# Mutations in a nanobody designed against a DUF1579 domain-containing protein

The target was a DUF1579 domain-containing protein from Actinomycetes.

Target sequence: MTTTSRPENHGRPGSADIPDGIPTTRPASLDRLDALTGTWEMEATFAAGYFGPGSPSVTGRDGRTTFEWLDGGFFLTQRFVNEHPAAPSGIAVIGPATDRAGLAVPGAFTQHYYDSRGVARVYQMTLDGGVWKVWREAPGFWQRYTGVISGDGDTITGAWEASADGQEWKHDFGLTYARAS

Starting nanobody, numbered sequentially along the chain: QVQLQESGGGLVQAGGSLKLSCTASGLIFGDVAMGWFRQIARKKREFVASISPGGVLTNYLDSVKGRFIISRDDAKNTLYLQMNSLKPEDTAVYYCAARNGWLGLVTEKNADYWGQGTQVTVSS

Structure prediction before any mutation:
């Protein structure tokens, strides 16, 4: 039974049972995302051959990302930029993942991602015990990232992986975040 | 099931042109890098051209630069290879390939999906 002390009158059948659609409390698990807030310099590491036959390994350090709370504290926004024209710039919005009934699942998040290539994706996300996981199960191209946040909170060391169907995973590229001063 | 299907091959005289197409199904086309490879008789399959997701990066085999143009139409799930100024040494079976990955370009070693090939024959 939800709060029976609602100020409404009880004139509509079933109105007392309908969720009001606006959360009454902020899910406590959102506090975990505070570890991401701020501005980070991104370092991407690509193996030899990644950019074509005979290409050398590459470490790129010209990307930056900023995470900040949207007013109200229910959604963490991300804005990322890269100076290299082949690397995407874009935005994302991170918020609570919901079950089939529309209720927040503690400790689970979704990321709605959009970039300069015209890509729009929805990723699943957790951040637990200093381990940041981001993944998506799309037909023919499954993706996952695992990043470990350092003890001082100033570095996230991780890598993206790819799979055709979730059975076997291959390295895609390394991605490390360091707090900007 | 991911499927890549080439078309547009055939017989053409030297100096002529052909346009190859590769249609893709079973994947989100804009997600993947795409490329063309060819197998000349009695040789290993070689890279011809590649294009990144979103089309920002392209790369070409040196011997085809300026003659071949790779492009993609993500709304039609189709990869193209416009082949101009064809030479007899361009005679080969041409293959479409796709690779999973955020950025990058497809190589023979990293390709996740392959088409069945289409024959291009350039008469001298």
């Amino acid at each position: 039974m939800t709060t029976t002390s609602r100020p409404e009158n009880h004139g509509r059948p079933g109105s007392a049972d309908i969720p009001d659609g606006i959360p009454t409390t902020r899910p406590a698990s959102l506090d975990r995302l505070d570890a991401l807030t701020g501005t980070w310099e991104m370092e991407a590491t690509f193996a030899a051959g990644y950019f074509g036959p005979g290409s050398p390994s590459v470490t790129g350090r010209d990307g930056r990302t900023t995470f900040e709370w949207l007013d109200g504290g229910f959604f963490l926004t991300q804005r990322f930029v890269n100076e290299h024209p082949a690397a995407p710039s874009g935005i994302a919005v991170i918020g609570p993942a919901t079950d089939r009934a529309g209720l927040a699942v503690p400790g689970a998040f979704t990321q709605h991602y959009y970039d300069s290539r015209g890509v729009a994706r929805v990723y699943q996300m957790t951040l637990d015990g200093g381990v940041w996981k981001v993944w998506r199960e799309a037909p023919g191209f499954w993706q996952r990232y695992t990043g470990v946040i350092s003890g001082d909170g100033d570095t996230i060391t991780g890598a993206w992986e790819a799979s055709a169907d979730g059975q076997e995973w291959k390295h895609d590229f390394g991605l490390t975040y360091a707090r900007a001063s | 099931q991911v499927q890549l299907q080439e078309s547009g091959g055939g017989l053409v005289q030297a100096g002529g042109s052909l346009k190859l197409s590769c249609t893709a199904s079973g994947l989100i086309f804009g997600d993947v890098a795409m490329g063309w490879f060819r197998q000349i008789a009695r040789k290993k399959r070689e890279f011809v051209a590649s294009i990144s997701p979103g089309g920002v990066l392209t790369n070409y085999l040196d011997s085809v630069k300026g003659r071949f143009i790779i492009s993609r139409d993500d709304a039609k799930n189709t990869l193209y290879l416009q082949m101009n100024s064809l030479k007899p040494e361009d005679t080969a079976v041409y293959y479409c390939a796709a690779r999973n990955g955020w950025l990058g370009l497809v190589t023979e070693k990293n390709a996740d999906y392959w088409g069945q090939g289409t024959q291009v024959t350039v008469s001298s």

All structures and binding effects were predicted by computation, and none was measured experimentally.

## Round 1: L57Y

The starting nanobody served as the template, the best design so far and the one to which mutations were applied. Its CDR2 residue L57, which lay against target F51 and A86, was replaced with tyrosine. For L57Y, predicted binding to the target was lower, and the template was kept.

Y57 still reached A86 but not F51, and the neighbouring binder residue V56 lost its own contact with A86. The larger, flatter ring probably suited this nonpolar patch less well than leucine.

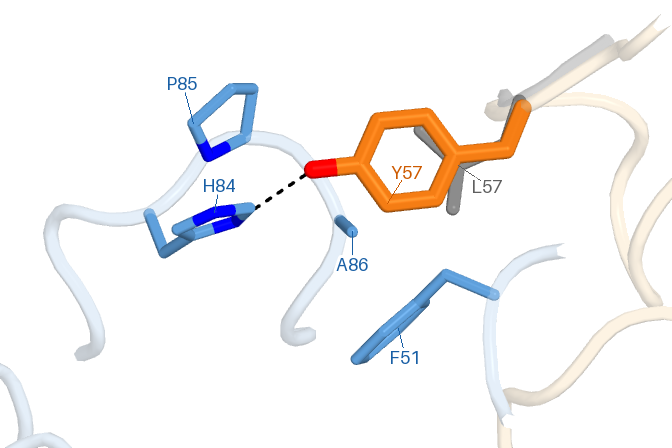
L57Y near target F51, P85 and A86, with the old side chain in gray, the new one in orange and target residues in blue. Each close-up shows one of several predicted models, with close polar atoms joined by dashes; a bond that most other predictions lack is treated as absent in the text.

## Round 2: L103V

In CDR3, L103 rested against target F46 and P88, and its backbone formed a hydrogen bond with target Y50. In a word, the prediction for L103V was worse, so the template stood.

V103 touched F46, Y50 and P88, but the backbone hydrogen bond was gone, as was the bond from binder R99 to the Y50 backbone. Valine is shorter and branches next to the main chain, which may have unsettled the fit of CDR3 around Y50.

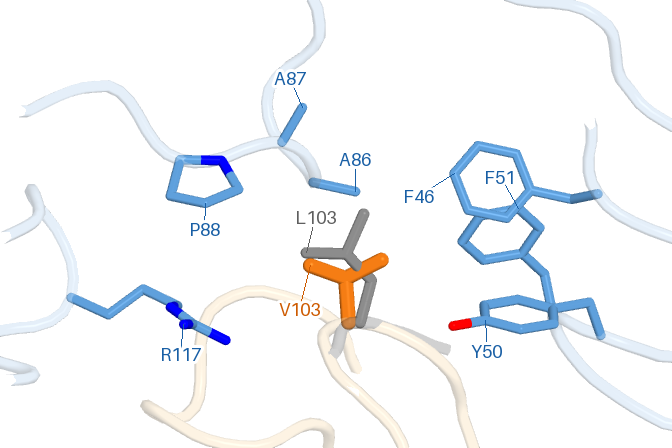
L103V among target F46, Y50 and P88.

## Round 3: L27Q and I28N

Adjacent nonpolar residues in CDR1 were made polar. L27 had only grazed target P139 and G140, whereas I28 sat against P139. Introduced into the template, the pair was predicted to impair binding and was dropped.

Both Q27 and N28 made only glancing contact with P139. Hydrogen bonds from binder R99 to the target Y50 backbone, and from binder Y113 to the target G140 backbone, also disappeared. Losing nonpolar cover over the proline was a plausible cause, although the mutations were not tested separately.

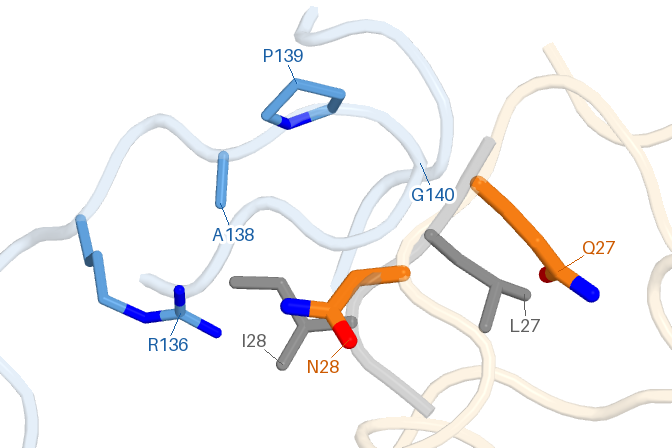
L27Q and I28N beside target A138, P139 and G140.

## Round 4: V56Y

V56, in CDR2, contacted target A86. With V56Y, the complex was expected to form about as readily as before, and the template did not change.

The tyrosine lay against target R117 instead of A86. An aromatic ring can rest favorably along an arginine side chain, but here one contact appeared simply to replace another of similar value.

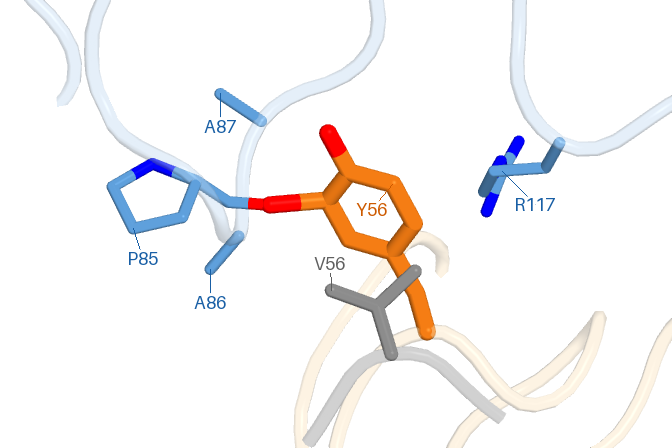
V56Y with target A86 and R117.

## Round 5: D31V and L57Y

D31, in CDR1, formed salt bridges with target R121 and R136 and touched F141. Its replacement by valine was combined with L57Y, at the position facing target F51 and A86. The computed verdict was a large loss, and neither mutation was kept.

The variant could not be placed reliably on the target, so no new contacts could be assigned. L57Y alone had done less harm, which suggested that removing the negative charge beside the arginines added to the damage. D31V itself was not isolated.

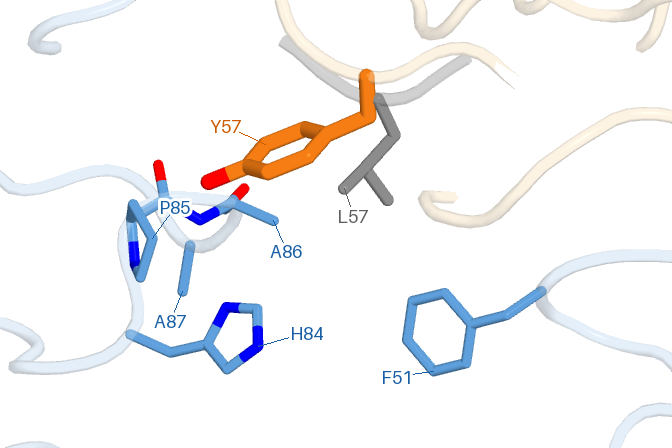
L57Y near target F51 and A86, with the variant superposed on the earlier design's pose.

## Round 6: Y113D

The binder's Y113, in CDR3, lay against target G140 and formed a hydrogen bond with its backbone. For Y113D, modelled binding fell, leaving the template in place.

D113 had no consistent contact with the target. Binder I28 gained a main-chain hydrogen bond with target P139, while binder V56 lost target A86. Aspartate was probably too short to reach the loop that tyrosine had engaged.

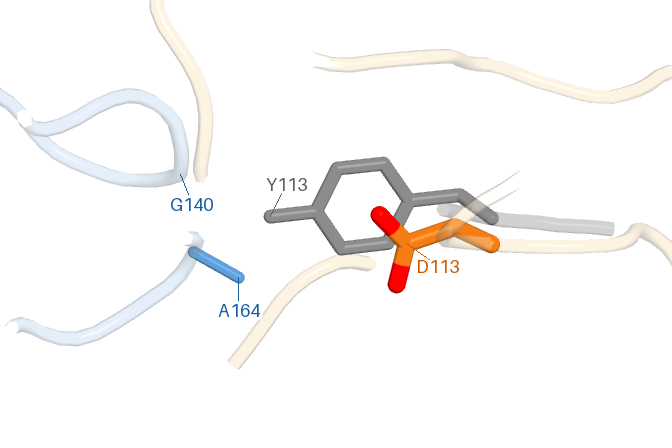
Binder Y113D near target G140 and A164.

## Round 7: L103F

Binder L103, with its contacts to target F46 and P88 and its backbone hydrogen bond to Y50, was changed to phenylalanine. Put in a word, the prediction was better, and the L103F variant became the template.

F103 preserved those interactions and also lay against target Y50 and F173, although binder V56 lost target A86. The ring probably filled this aromatic pocket more completely than leucine, consistent with the poorer result for the smaller valine.

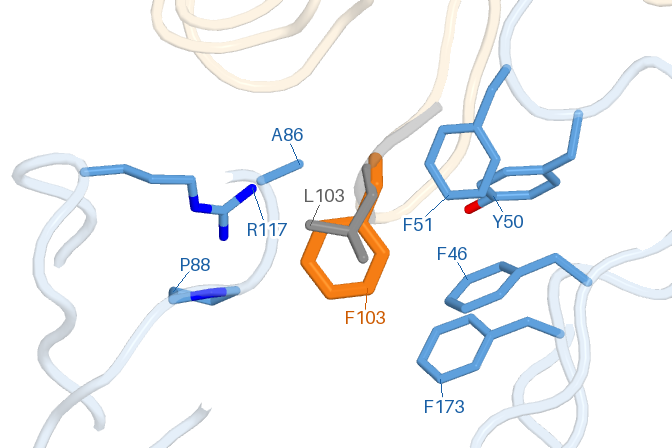
L103F among target F46, Y50, P88 and F173.

## Round 8: F103R

The newly installed F103, surrounded by target F46, Y50, P88 and F173, was replaced with arginine. Swapped into the template, F103R was predicted to impair binding severely, and phenylalanine was retained.

No dependable binding arrangement emerged. Burying a charged group among nonpolar rings is generally costly, so the pocket appeared to need hydrophobic character as well as bulk.

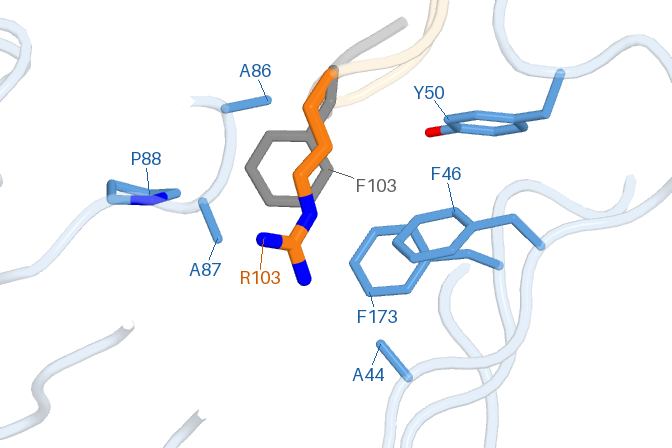
F103R with target F46, Y50, P88 and F173.

## Round 9: I28L

Binder I28, which rested on target P139, was exchanged for its isomer leucine. With I28L, the complex was expected to form less readily, and the mutation was discarded.

L28 still lay against P139, so the contacts did not explain the decline. The different branching may have altered the local fit or the shape of CDR1.

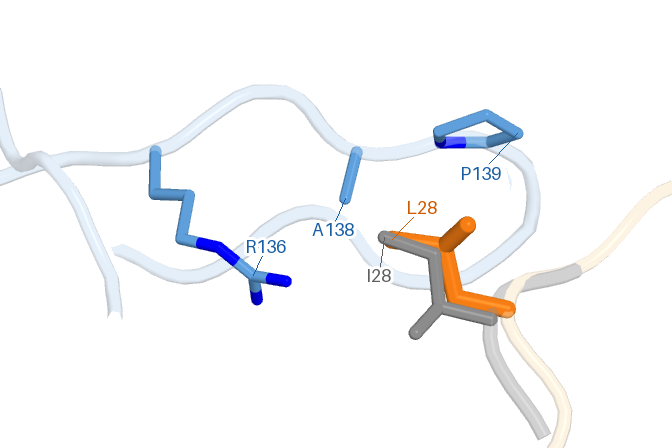
I28L beside target A138 and P139.

## Round 10: D31T and D112N

Both mutations replaced an acidic residue with a neutral polar one. D31 had paired with target R121 and R136 and touched F141, while D112, in CDR3, had formed a salt bridge with target K170. The predicted verdict was a large loss, and the template was unchanged.

The position of this variant on the target was too uncertain to assign contacts. Threonine and asparagine can form hydrogen bonds but cannot balance a positive charge, so the loss of ion pairing was a likely cause. The share due to each mutation was unknown.

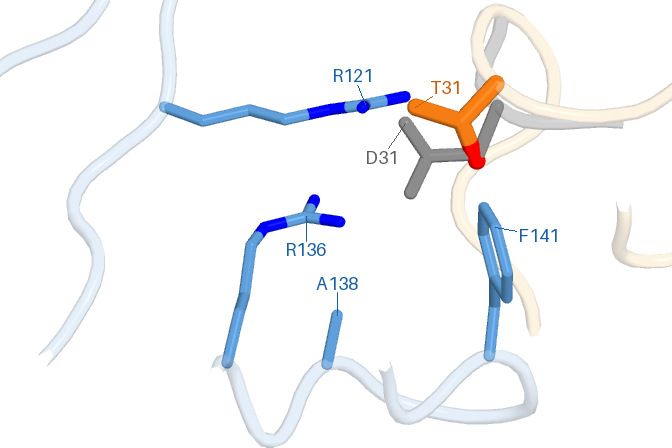
D31T near target R121, R136 and F141, with the variant superposed on the earlier design's pose.

## Round 11: D31Y

Binder D31, the partner of target R121 and R136 and a neighbour of F141, was now mutated alone. For D31Y, predicted binding was far lower, and aspartate stayed.

Again the model gave no trustworthy complex, showing that a change at this position could be enough to disrupt it. Every variant lacking D31 had fared very poorly, whether it carried valine, threonine or tyrosine there. The simplest inference was that the arginines needed a negatively charged partner, though tyrosine's bulk may also have contributed.

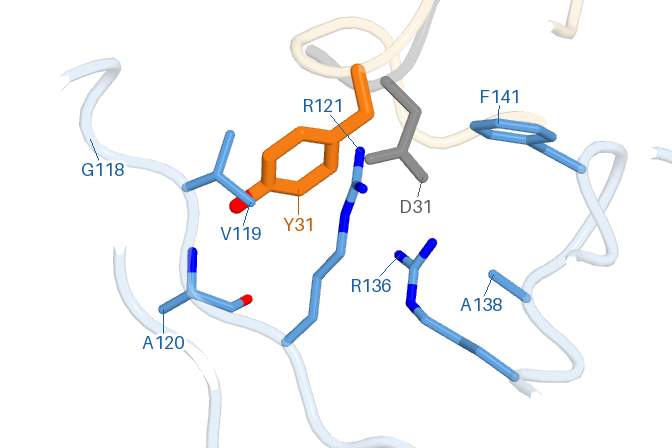
D31Y near target R121, R136 and F141, with the variant superposed on the earlier design's pose.

## Round 12: N100L

In the template, CDR3 residue N100 touched target F141, formed a hydrogen bond with the G140 backbone, and bonded through its own backbone to target K170. The one-word prediction for N100L was better, and it was carried forward alongside L103F.

L100 gave up those hydrogen bonds but lay against both F141 and A164. Binder N110 gained a backbone hydrogen bond to target K170, and binder Y113 gained contact with target A164. Covering this nonpolar surface was apparently worth more than the polar bonds, which must compete with water.

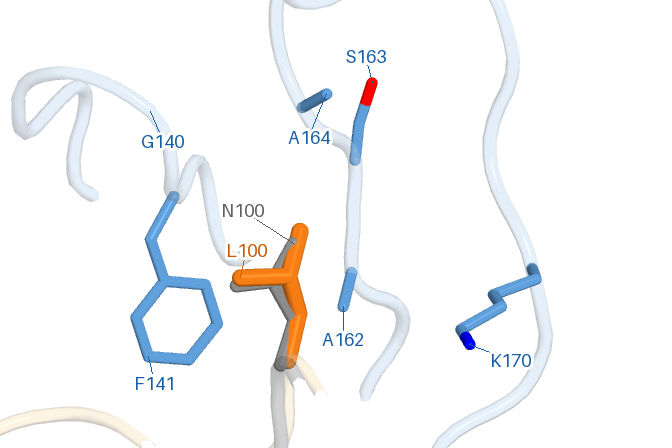
N100L with target G140, F141, A164 and K170.

## Round 13: Y113N

Binder Y113, now touching target A164 while still bonded to the G140 backbone, was replaced with asparagine. In the template, this mutation was computed to weaken binding, and it was not adopted.

N113 made no lasting contact with the target. Binder G26 gained a main-chain hydrogen bond with target G140 and binder L27 settled against the same residue, but binder L57 lost target F51. Since neutral asparagine fared poorly just as aspartate had, the loss of tyrosine's reach and ring was a likelier explanation than charge.

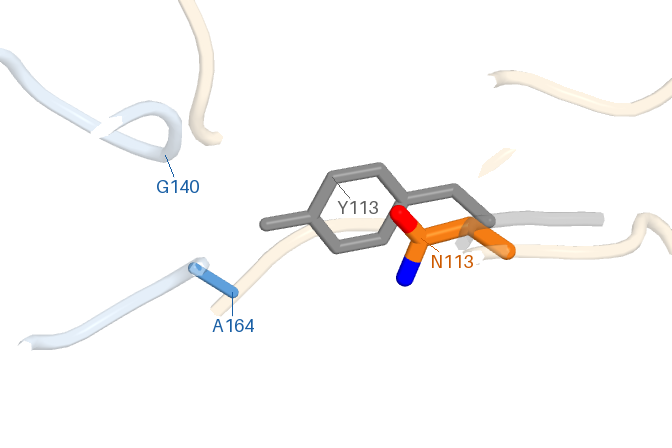
Binder Y113N near target G140 and A164.

## Round 14: G54Y and G101T

Side chains were added at two binder glycines. G54, in CDR2, had no persistent target contact, and G101, in CDR3, only brushed target F141 and D172. With both mutations, the complex was expected to form more readily, and this variant became the template.

Y54 lay against target R117 and V119, while T101 formed hydrogen bonds with target Y50 and D172. Further contacts appeared between binder V32 and target F141, binder V56 and target R117, and binder F103 and target A87. Each new side chain seemed to fill unused space with suitable chemistry, a broad ring at one site and a small hydroxyl at the other. Neither could be credited separately.

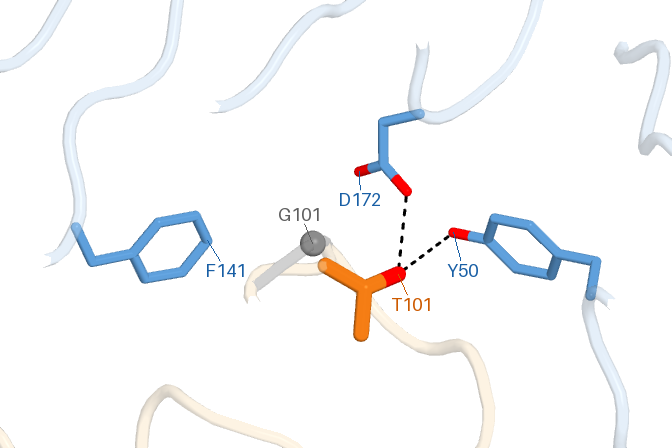
G101T with target Y50, F141 and D172.

## Round 15: V106I

V106, in CDR3, had only a marginal contact with target P53. The computed verdict on V106I was roughly neutral, so valine remained.

I106 skimmed target G52 and P53. Binder T107 gained contact with target G49, while binder L105 lost target G52. The side chain probably lay too far out on the rim for an extra carbon to matter.

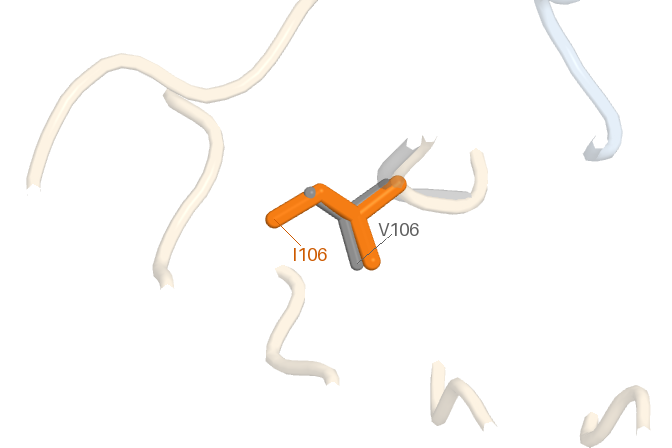
V106I, with no target residue close enough to be drawn.

## Round 16: G26S

G26, in CDR1, lay at the fringe of target P139 and G140. For G26S, predicted binding held about steady, and the template was kept.

S26 approached the same residues just as loosely. Its hydroxyl apparently found no useful partner and caused no crowding.

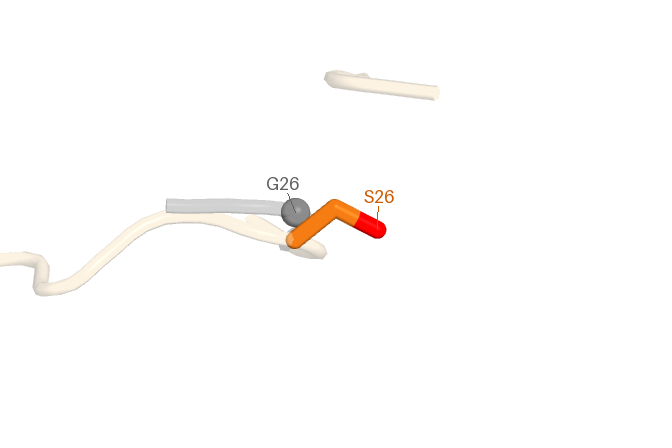
G26S, with no target residue close enough to be drawn.

## The design carrying G54Y, N100L, G101T and L103F

The best design overall was the template from round 14. Its predicted binding was far better than that of the starting nanobody, and its interface was modelled with confidence.

Final sequence: QVQLQESGGGLVQAGGSLKLSCTASGLIFGDVAMGWFRQIARKKREFVASISPYGVLTNYLDSVKGRFIISRDDAKNTLYLQMNSLKPEDTAVYYCAARLTWFGLVTEKNADYWGQGTQVTVSS

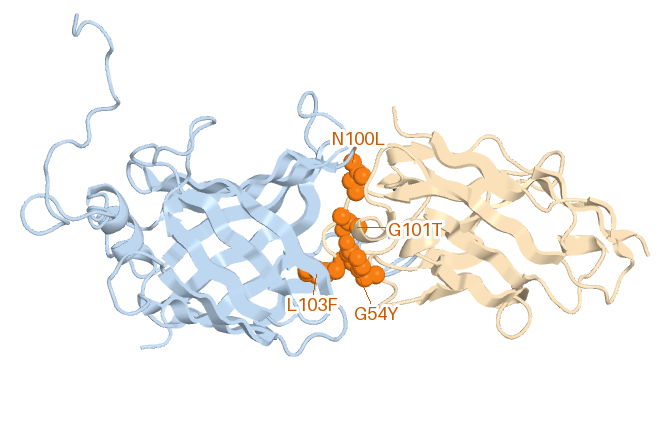
The whole final complex, with the target in pale blue, the binder in pale orange and side chains that differ from the start as orange spheres.

## What the predictions favored for this target

The predictions favored a CDR3 with large hydrophobic side chains set among the target's aromatic residues. At binder position 103, facing target F46, P88 and F173, phenylalanine outperformed leucine, valine was poorer and arginine was far poorer. At binder position 100, leucine was preferred to asparagine against target F141 and A164. Binder W102 lay against target Y113, Y123, W160 and F173 in both the starting and final designs, but it was never varied.

Polar groups appeared most useful where they had a matching partner. The clearest preference was for aspartate at binder position 31, opposite target R121 and R136. Binder D112 paired with target K170, although its importance was not isolated. The target's Y50 loop made hydrogen bonds with binder R99 and with the backbones of binder F103 and L105. Binder Y54 and T101 were favored as a pair, the ring covering target R117 and V119 and the hydroxyl bonding to target Y50 and D172.

Around this core, the predictions favored keeping binder I28 against target P139, binder L57 against target F51 and A86, and binder Y113 beside target G140 and A164. The mutations tried at binder positions 26, 56 and 106 made little difference. The changes to avoid, on these predictions, were removing the acid at position 31, placing a charge or a smaller side chain at 103, shortening the tyrosine at 113, and exchanging I28 for leucine or L57 for tyrosine.